Client: The target is the Activator of Hsp90 ATPase homologue 1/2-like C-terminal domain-containing protein from Bacteroidota: MDFKKTINVKTSNEKVFKAITTDVNKWWGNVDNKMANKIGSEFSVFFEENTEWRFVISELREFSHVTWKCIYANHSFSGLKGIKEEWLNSEIIFVCKVQKDNMVQLSFTHKGLTPDLNCYEICNAGWTHFIVNSLKQYLETGTGIPNLVNTKN

The starting antibody Fv, numbered sequentially along each chain, is: VH: QVQLVQSGAEVKKPGSSVKVSCKASGYSFTDYILSWVRQAPGQGLEYLGYIRPEEDVQNYNEKFKGRVTITADKSTSTAYMELSSLRSEDTAVYYCARQSIDYLDDDDDDVWGQGTMVTVSS VL: DVVMTQSPLSLPVTLGQPASISCRSSQSLKSWWGDTFLNWFQQRPGQSPRRLIYKASELDSGVPDRFSGSGSGTDFTLKISRVEAEDVGVYYCMQGLFSPSTFGQGTKLEIK

The predicted pose of the binder on its target:
Amino acid sequence: MDFKKTINVKTSNEKVFKAITTDVNKWWGNVDNKMANKIGSEFSVFFEENTEWRFVISELREFSHVTWKCIYANHSFSGLKGIKEEWLNSEIIFVCKVQKDNMVQLSFTHKGLTPDLNCYEICNAGWTHFIVNSLKQYLETGTGIPNLVNTKN
Amino acid sequence: QVQLVQSGAEVKKPGSSVKVSCKASGYSFTDYILSWVRQAPGQGLEYLGYIRPEEDVQNYNEKFKGRVTITADKSTSTAYMELSSLRSEDTAVYYCARQSIDYLDDDDDDVWGQGTMVTVSS
Amino acid sequence: DVVMTQSPLSLPVTLGQPASISCRSSQSLKSWWGDTFLNWFQQRPGQSPRRLIYKASELDSGVPDRFSGSGSGTDFTLKISRVEAEDVGVYYCMQGLFSPSTFGQGTKLEIK
Repeated sequence: MDFKKTINVKTSNEKVFKAITTDVNKWWGNVDNKMANKIGSEFSVFFEENTEWRFVISELREFSHVTWKCIYANHSFSGLKGIKEEWLNSEIIFVCKVQKDNMVQLSFTHKGLTPDLNCYEICNAGWTHFIVNSLKQYLETGTGIPNLVNTKN
Repeated sequence: QVQLVQSGAEVKKPGSSVKVSCKASGYSFTDYILSWVRQAPGQGLEYLGYIRPEEDVQNYNEKFKGRVTITADKSTSTAYMELSSLRSEDTAVYYCARQSIDYLDDDDDDVWGQGTMVTVSS
Repeated sequence: DVVMTQSPLSLPVTLGQPASISCRSSQSLKSWWGDTFLNWFQQRPGQSPRRLIYKASELDSGVPDRFSGSGSGTDFTLKISRVEAEDVGVYYCMQGLFSPSTFGQGTKLEIK
């Protein structure tokens, strides 16, 4: 059972698409380069303890679908073992459906993030914060709650 | 009002099993983690594990792996904890709790059941 | 398993005076998104535990503001600014970041 979250946000599908293709540092983590909104674009995100995940955009349908495929994983979190590469080859899938009254239903799926992974509970909590709180707040108010580290070691 | 009501006290022989129920009311059962915690007489609290009822996902304390089974019935809003191969050391009060260990924008209070005394004696 | 160590284990306090309970974890309880997963519970004699504090410093609803929590990383403190008779009980810290969740040994607060 892959990790999933669905949120309803008062925003436009254009703003959602921009947030998940170019504004990742506004709601999630420190990104090392500007992500282009095209298939094959790569970016890395960084967190504490030299955590780095690198993705390629593997699916892009304007304003409706974006998929990030994890092509490098270095997850480090003190007190957890065996988590380093658990995201490798997983897919992060965003599906955006326009609703009435300037509402968007955003479906988030992390395909390959399953309960048998050692990182599942910490990653479940992390994605819940970033998708349900941070991204939603960013889309509705212009201010997210990202975790930005200053170093890229 | 939010409540967790547990099944009644049990007296068991070593080697047997016990199944404690925890019926939830007053909230959306599938929106919260439900945990099991025990307390031996005169001792502190010890975590057994939890269930995410919506996903039907369990997480168990490795100390009890193979002996504890946590399940939920969404249609009755009831969780169950079954502990097998009972020993005298398993004598304790067993609690279910709705834990908000998740930091979500949901600031709901913890809710605990009244506790179920399980006594294991020969 | 993450070890949670409380101090003191027994805390006699005069009514109206402050009380302070320490909790130390064997590893940092800070998540990679910045929250700290340390909870404080109160257990009155014969009762189920009750959460007082979550995320190290956030007061649960209905908990008197004489209770406060502080700390980050590995060192945490629960304070009661003025102890009342109803505060008698055992206090536990708990970490909720690493599986399994683990509790401190408990601190028994009593009126002297």

Consultant: All structures and outcomes here are computed predictions, and none has been checked by experiment.

Client: Does light L97K reduce the binder's affinity for the target?

Consultant: Yes, predicted affinity decreases. The edit puts a charged lysine in place of a hydrophobic leucine in CDR-L3. Neither design is placed reliably on the target, so contacts cannot explain the drop. The starting design remains our reference.

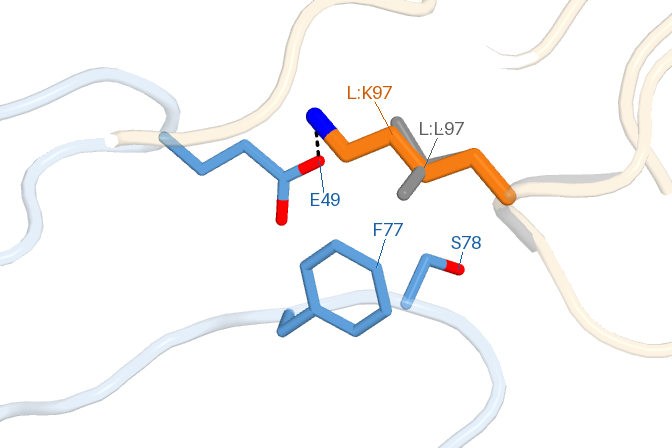
Light L97K near target E49, F77 and S78, with the old binder laid onto the new pose, the old side chain gray, the new one orange and target residues blue. Throughout, dashed lines are the polar contacts of just the one model drawn; the text counts only contacts that most of the models share.

Client: Evaluate light S31A with light W32Y: better binder, worse binder, or equivalent?

Consultant: A better binder, as modelled, and the new reference. Where the pose was uncertain, CDR-L1 now has a defined seat. Light Y32 rests against target F47, H75, F77 and I122, hydrogen-bonds to H75 and makes a backbone hydrogen bond with N147. Light A31 only grazes target F77. Tyrosine plausibly suits this patch by offering both an aromatic ring and a polar hydroxyl, but the edits come together, so neither gets sole credit.

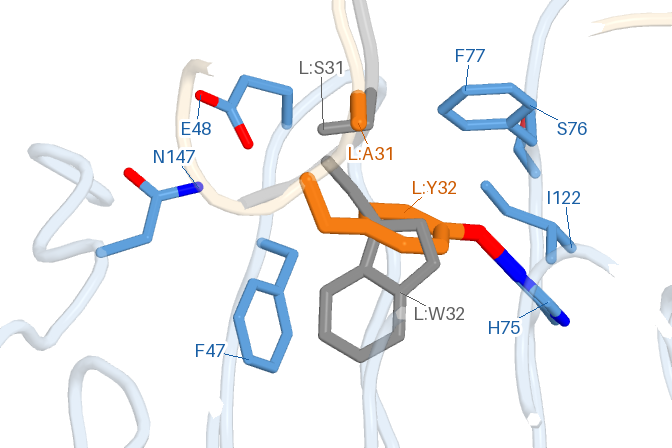
Light W32Y and S31A with target F47, E48, H75, S76, F77, I122 and N147.

Client: Would the mutant with light W33L and light F98N bind better or worse than the reference?

Consultant: Far worse, by prediction, so both edits are dropped. In the reference, light W33 in CDR-L1 lies along a helical surface formed by target I122, A125, G126, H129 and F130. Light F98 in CDR-L3 covers the target loop from F77 to L80. The mutant has no dependable pose. Losing both aromatic side chains probably removes too much packing, though their shares cannot be separated.

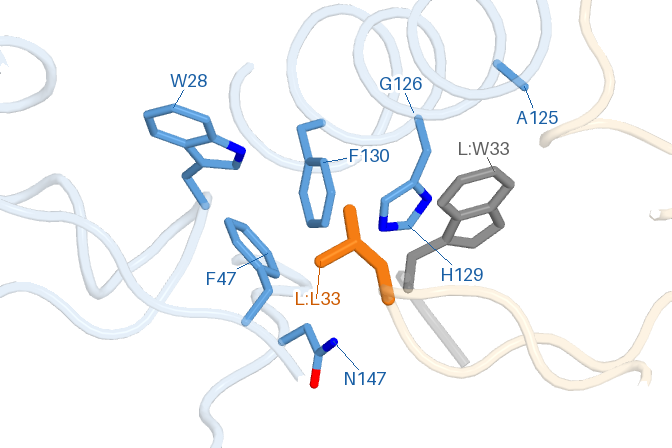
Light W33L, with the mutant laid onto the earlier design's pose, beside target W28, F47, A125, G126, H129, F130 and N147.

Client: Real talk, is heavy R52N bad news for binding?

Consultant: Yes, predicted binding suffers. Heavy R52 in CDR-H2 forms a salt bridge with target E121, whereas the shorter, neutral asparagine makes no lasting contact. Heavy N59 gains a hydrogen bond to target E121 and heavy D102 meets target T128, but light W33 loses target I122 and light F98 loses target G79. The gains apparently fail to make up for the lost charge pair and packing, so arginine stays.

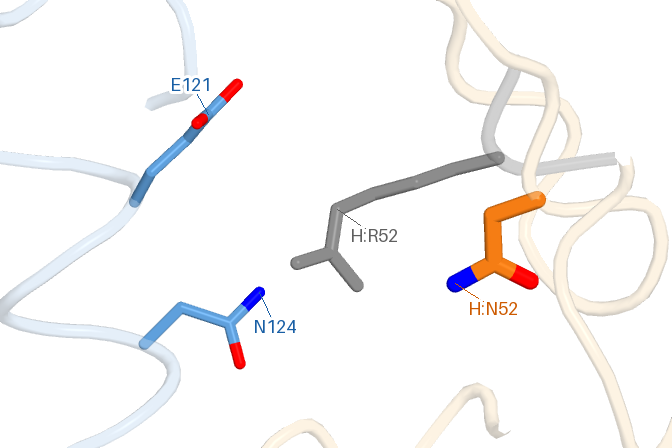
Heavy R52N with target E121 and N124.

Client: I would like to ask whether light W33Y is bad news for binding.

Consultant: Yes, very bad news in the predictions, and the reference stands. Tryptophan spans the target's helical surface from I122 to F130, while the tyrosine mutant cannot be placed with confidence. This edit comes alone, so it shows that an aromatic ring is not enough in this design. The broader indole may be needed to cover the surface around the small target residues A125 and G126.

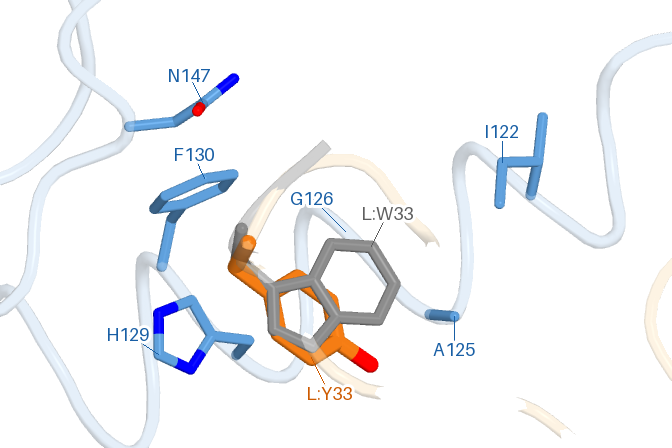
Light W33Y with target I122, A125, G126, H129, F130 and N147.

Client: True or false: with light K30Y and light W33H, the binder no longer binds as well as the reference.

Consultant: True, it is expected to bind far less well, and neither edit is kept. Light K30 in CDR-L1 only brushes target F77, whereas light W33 has broad contact with the target helix. With both replaced, no reliable pose emerges. Shrinking tryptophan to the more polar histidine is the likelier cause, but this pair does not isolate it.

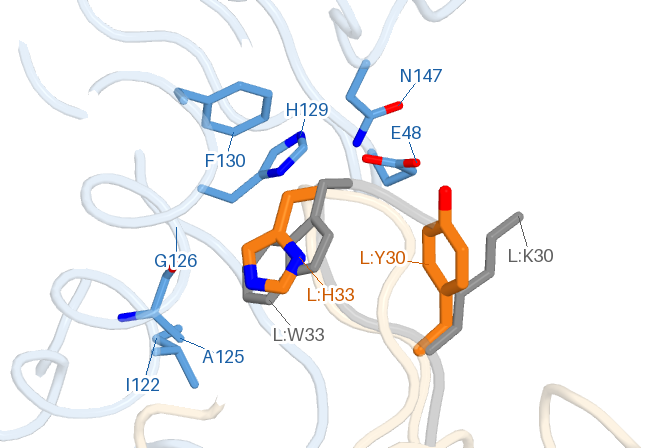
Light W33H and K30Y with target E48, I122, A125, G126, H129, F130 and N147.

Client: Does heavy R52N together with light K30V reduce affinity?

Consultant: Yes, computed affinity falls, so the reference is unchanged. Light V30 skims target F77 much as lysine does, while heavy N52 again gives up the salt bridge to target E121. Since heavy R52N also does harm alone, the missing charge pair is the simplest reading.

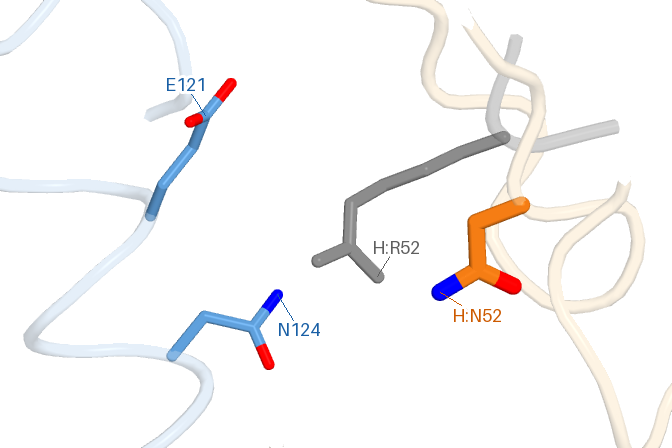
Heavy R52N beside target E121 and N124.

Client: How does light Y32Q with light W33N rate: better binder, worse binder, or equivalent?

Consultant: A far worse binder, by prediction, and it is set aside. The reference uses light Y32 against target F47, H75, F77 and I122, and light W33 against the adjoining helix. The mutant's position on the target is uncertain. Glutamine and asparagine can form hydrogen bonds, but their polar amides probably cannot replace large rings on this mostly hydrophobic surface.

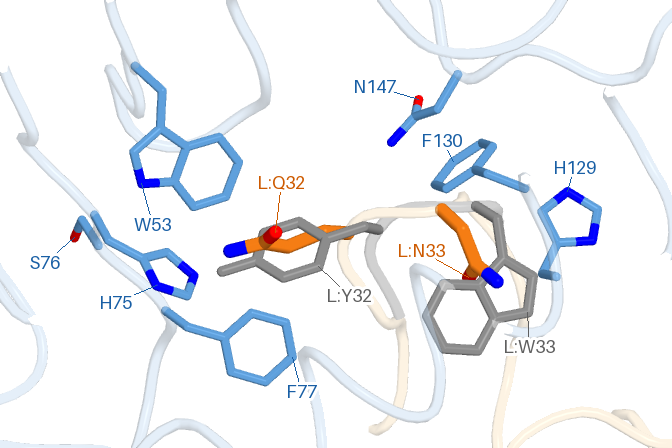
Light Y32Q and W33N with target W53, H75, S76, F77, H129, F130 and N147.

Client: Would light W33H with light G96S bind better or worse than the reference?

Consultant: Much worse, as modelled, so neither edit goes forward. Light G96 in CDR-L3 has no consistent target contact, although replacing a glycine can restrict a loop's shape. Light W33 again gives way to a smaller ring, and the pose again becomes unreliable. That points to lost packing on the target helix, without clearing the serine.

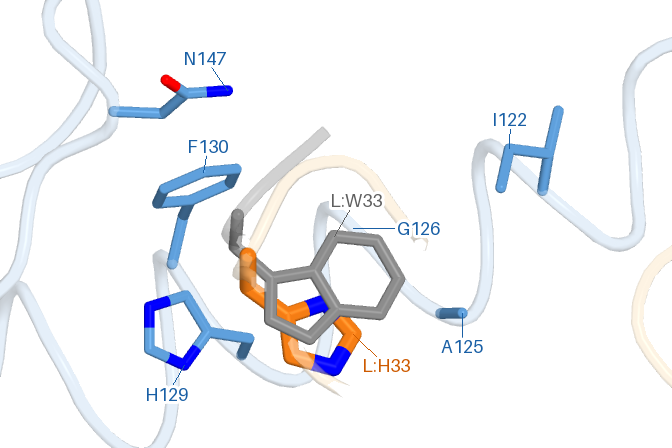
Light W33H with target I122, A125, G126, H129, F130 and N147.

Client: Plainly, is light F98V bad news for binding?

Consultant: No, good news: predicted binding rises, and this mutant becomes the reference. Phenylalanine touches target F77, S78, G79 and L80, while valine sits against G79 alone. Meanwhile light Q27 in CDR-L1 gains packing against target S78 and a hydrogen bond to its backbone. A compact hydrophobic side chain may let this target loop settle closer to the light chain, so a residue can touch less while the interface improves.

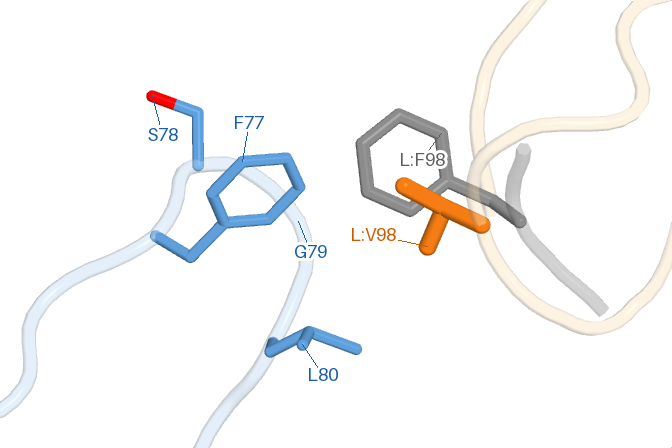
Light F98V with target F77, S78, G79 and L80.

Client: Is light V98T bad news for the binder's hold on the target?

Consultant: Yes, it is bad news for predicted binding, and valine stays. Threonine loses the packing on target G79 and only grazes S78 and L80, while light Q27 stops resting against target S78. The two side chains are similar in shape, but threonine has a hydroxyl in place of a methyl. That suggests this spot favors nonpolar character as well as modest size.

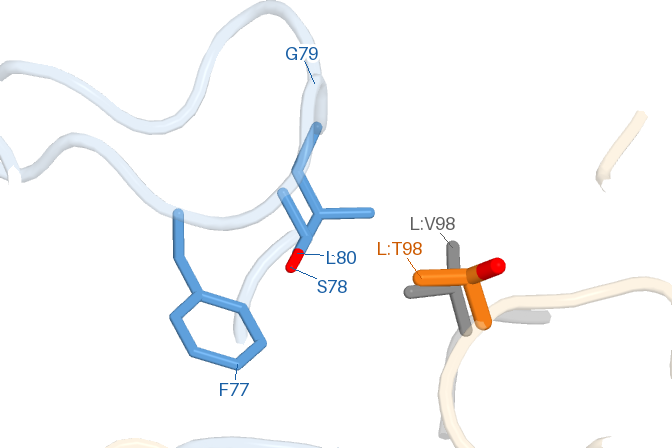
Light V98T with target F77, S78, G79 and L80.

Client: True or false: with light A56V and light S99P, the binder no longer matches the reference.

Consultant: It is predicted to bind better, so any loss is false, and both edits enter the reference. Light position 56 in CDR-L2 makes no regular target contact with either residue. In CDR-L3, light P99 just reaches target L80, which serine does not. Across the interface, CDR-H3 gains packing: heavy Y103 against target E121, and heavy L104 against target I122 and A125. Proline may stiffen its loop, or valine may adjust neighboring loops, but the effect looks indirect and cannot be assigned to either.

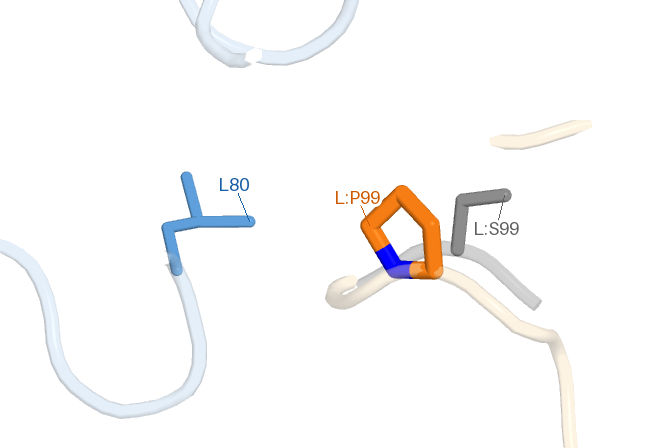
Light S99P with target L80.

Client: Does heavy I101L reduce affinity for the target?

Consultant: No, predicted affinity holds about steady. Neither isoleucine nor leucine at this CDR-H3 position keeps contact with the target. Heavy L104 loses its packing against target I122 and A125 at no evident cost, a reason not to lean heavily on those contacts to explain the previous gain. The reference keeps isoleucine.

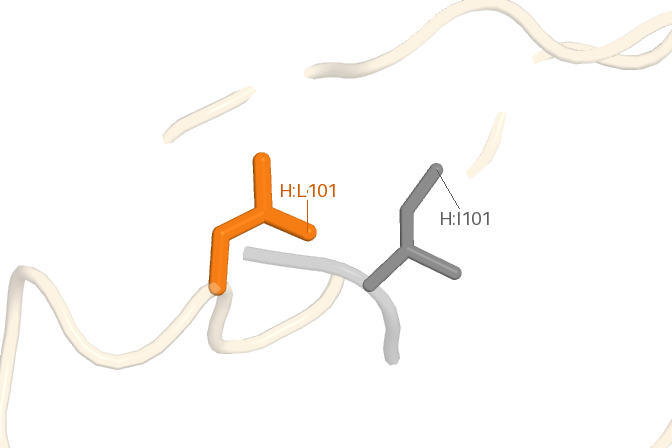
Heavy I101L, with the old binder laid onto the new pose and no target residue close enough to be drawn.

Client: Evaluate heavy V57E with light Q27S: better, worse, or equivalent?

Consultant: A far worse binder in the predictions, so the reference stays. Locally, little looks amiss. Heavy E57 in CDR-H2 retains valine's contact with target P115 and adds packing and a hydrogen bond to target Y120. Light S27 keeps glutamine's interactions with target S78. However, the pose shifts. Light V98 gains target L80 and light P99 gains target E121, but heavy R52, Y103 and L104 lose their packing against target Y120, E121 and I122, respectively. The rearrangement may outweigh the new hydrogen bond, though which edit drives it is unclear.

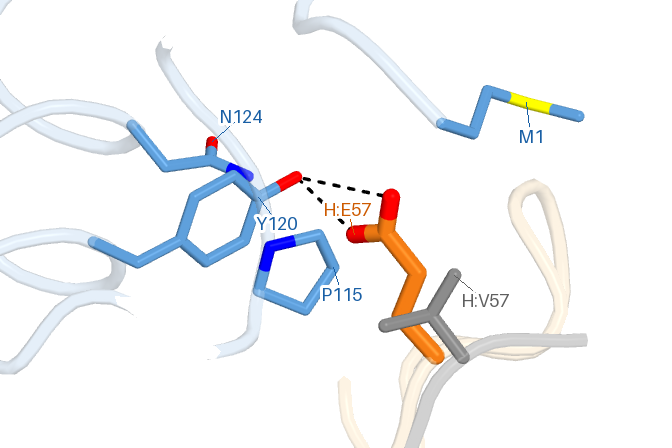
Heavy V57E, with the old binder laid onto the new pose, near target M1, P115, Y120 and N124.

Client: Would light W33H with light T36I bind better or worse than the reference?

Consultant: Neither; predicted binding is about the same, and the reference is retained. Tryptophan lies against target I122, A125, G126 and H129, while histidine keeps only H129. Light position 36 in CDR-L1 has no stable target contact either way. Light Y32 trades target I122 for F130, and light V98 gains target L80. Earlier mutants carrying light W33H fare far worse, so context matters. The edits adopted since may support the pose, or light I36 may compensate; the contacts do not settle it.

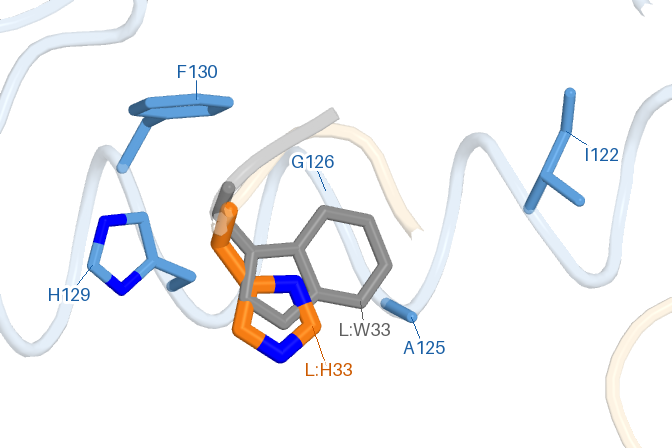
Light W33H with target I122, A125, G126, H129 and F130.

Client: Which design is best overall?

Consultant: The current reference, carrying light S31A, W32Y, A56V, F98V and S99P. It is predicted to bind far better than the start, with a confidently modelled interface: VH: QVQLVQSGAEVKKPGSSVKVSCKASGYSFTDYILSWVRQAPGQGLEYLGYIRPEEDVQNYNEKFKGRVTITADKSTSTAYMELSSLRSEDTAVYYCARQSIDYLDDDDDDVWGQGTMVTVSS VL: DVVMTQSPLSLPVTLGQPASISCRSSQSLKAYWGDTFLNWFQQRPGQSPRRLIYKVSELDSGVPDRFSGSGSGTDFTLKISRVEAEDVGVYYCMQGLVPPSTFGQGTKLEIK

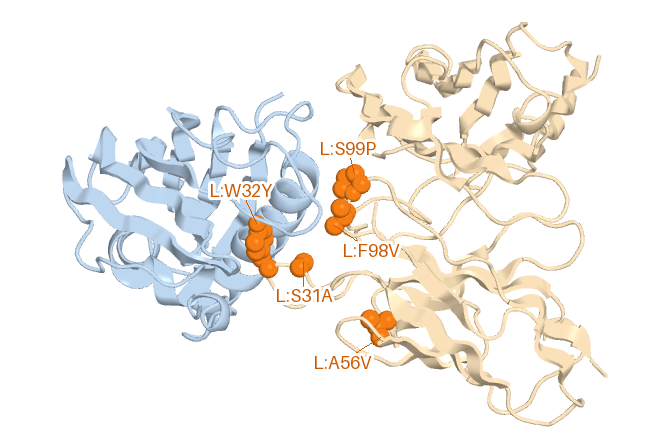
The whole final complex, with the target pale blue, the binder pale orange and side chains that differ from the start as orange spheres.

Client: What does this target want from a binder?

Consultant: The predictions favor an aromatic pair in CDR-L1. Tyrosine at light 32 packs against target F47, F77 and I122 and makes hydrogen bonds with H75 and N147. Tryptophan at light 33 covers the target helix from I122 to H129. Along the target's F77 to G79 loop, they favor a compact, nonpolar valine at light 98, supported by light L97 on target F77 and light Q27 on target S78. Light V56 and P99 help as a pair.

On the heavy chain, they favor a long, positive arginine at 52 facing target E121, which heavy Y50 and Y103 also contact, while heavy E55 and V57 rest on target P115.

They argue against removing that salt bridge, placing threonine at light 98 or lysine at light 97, and combining heavy V57E with light Q27S. Smaller residues at light 33 are risky: histidine is tolerated only in the later design alongside light T36I, and brings no predicted gain.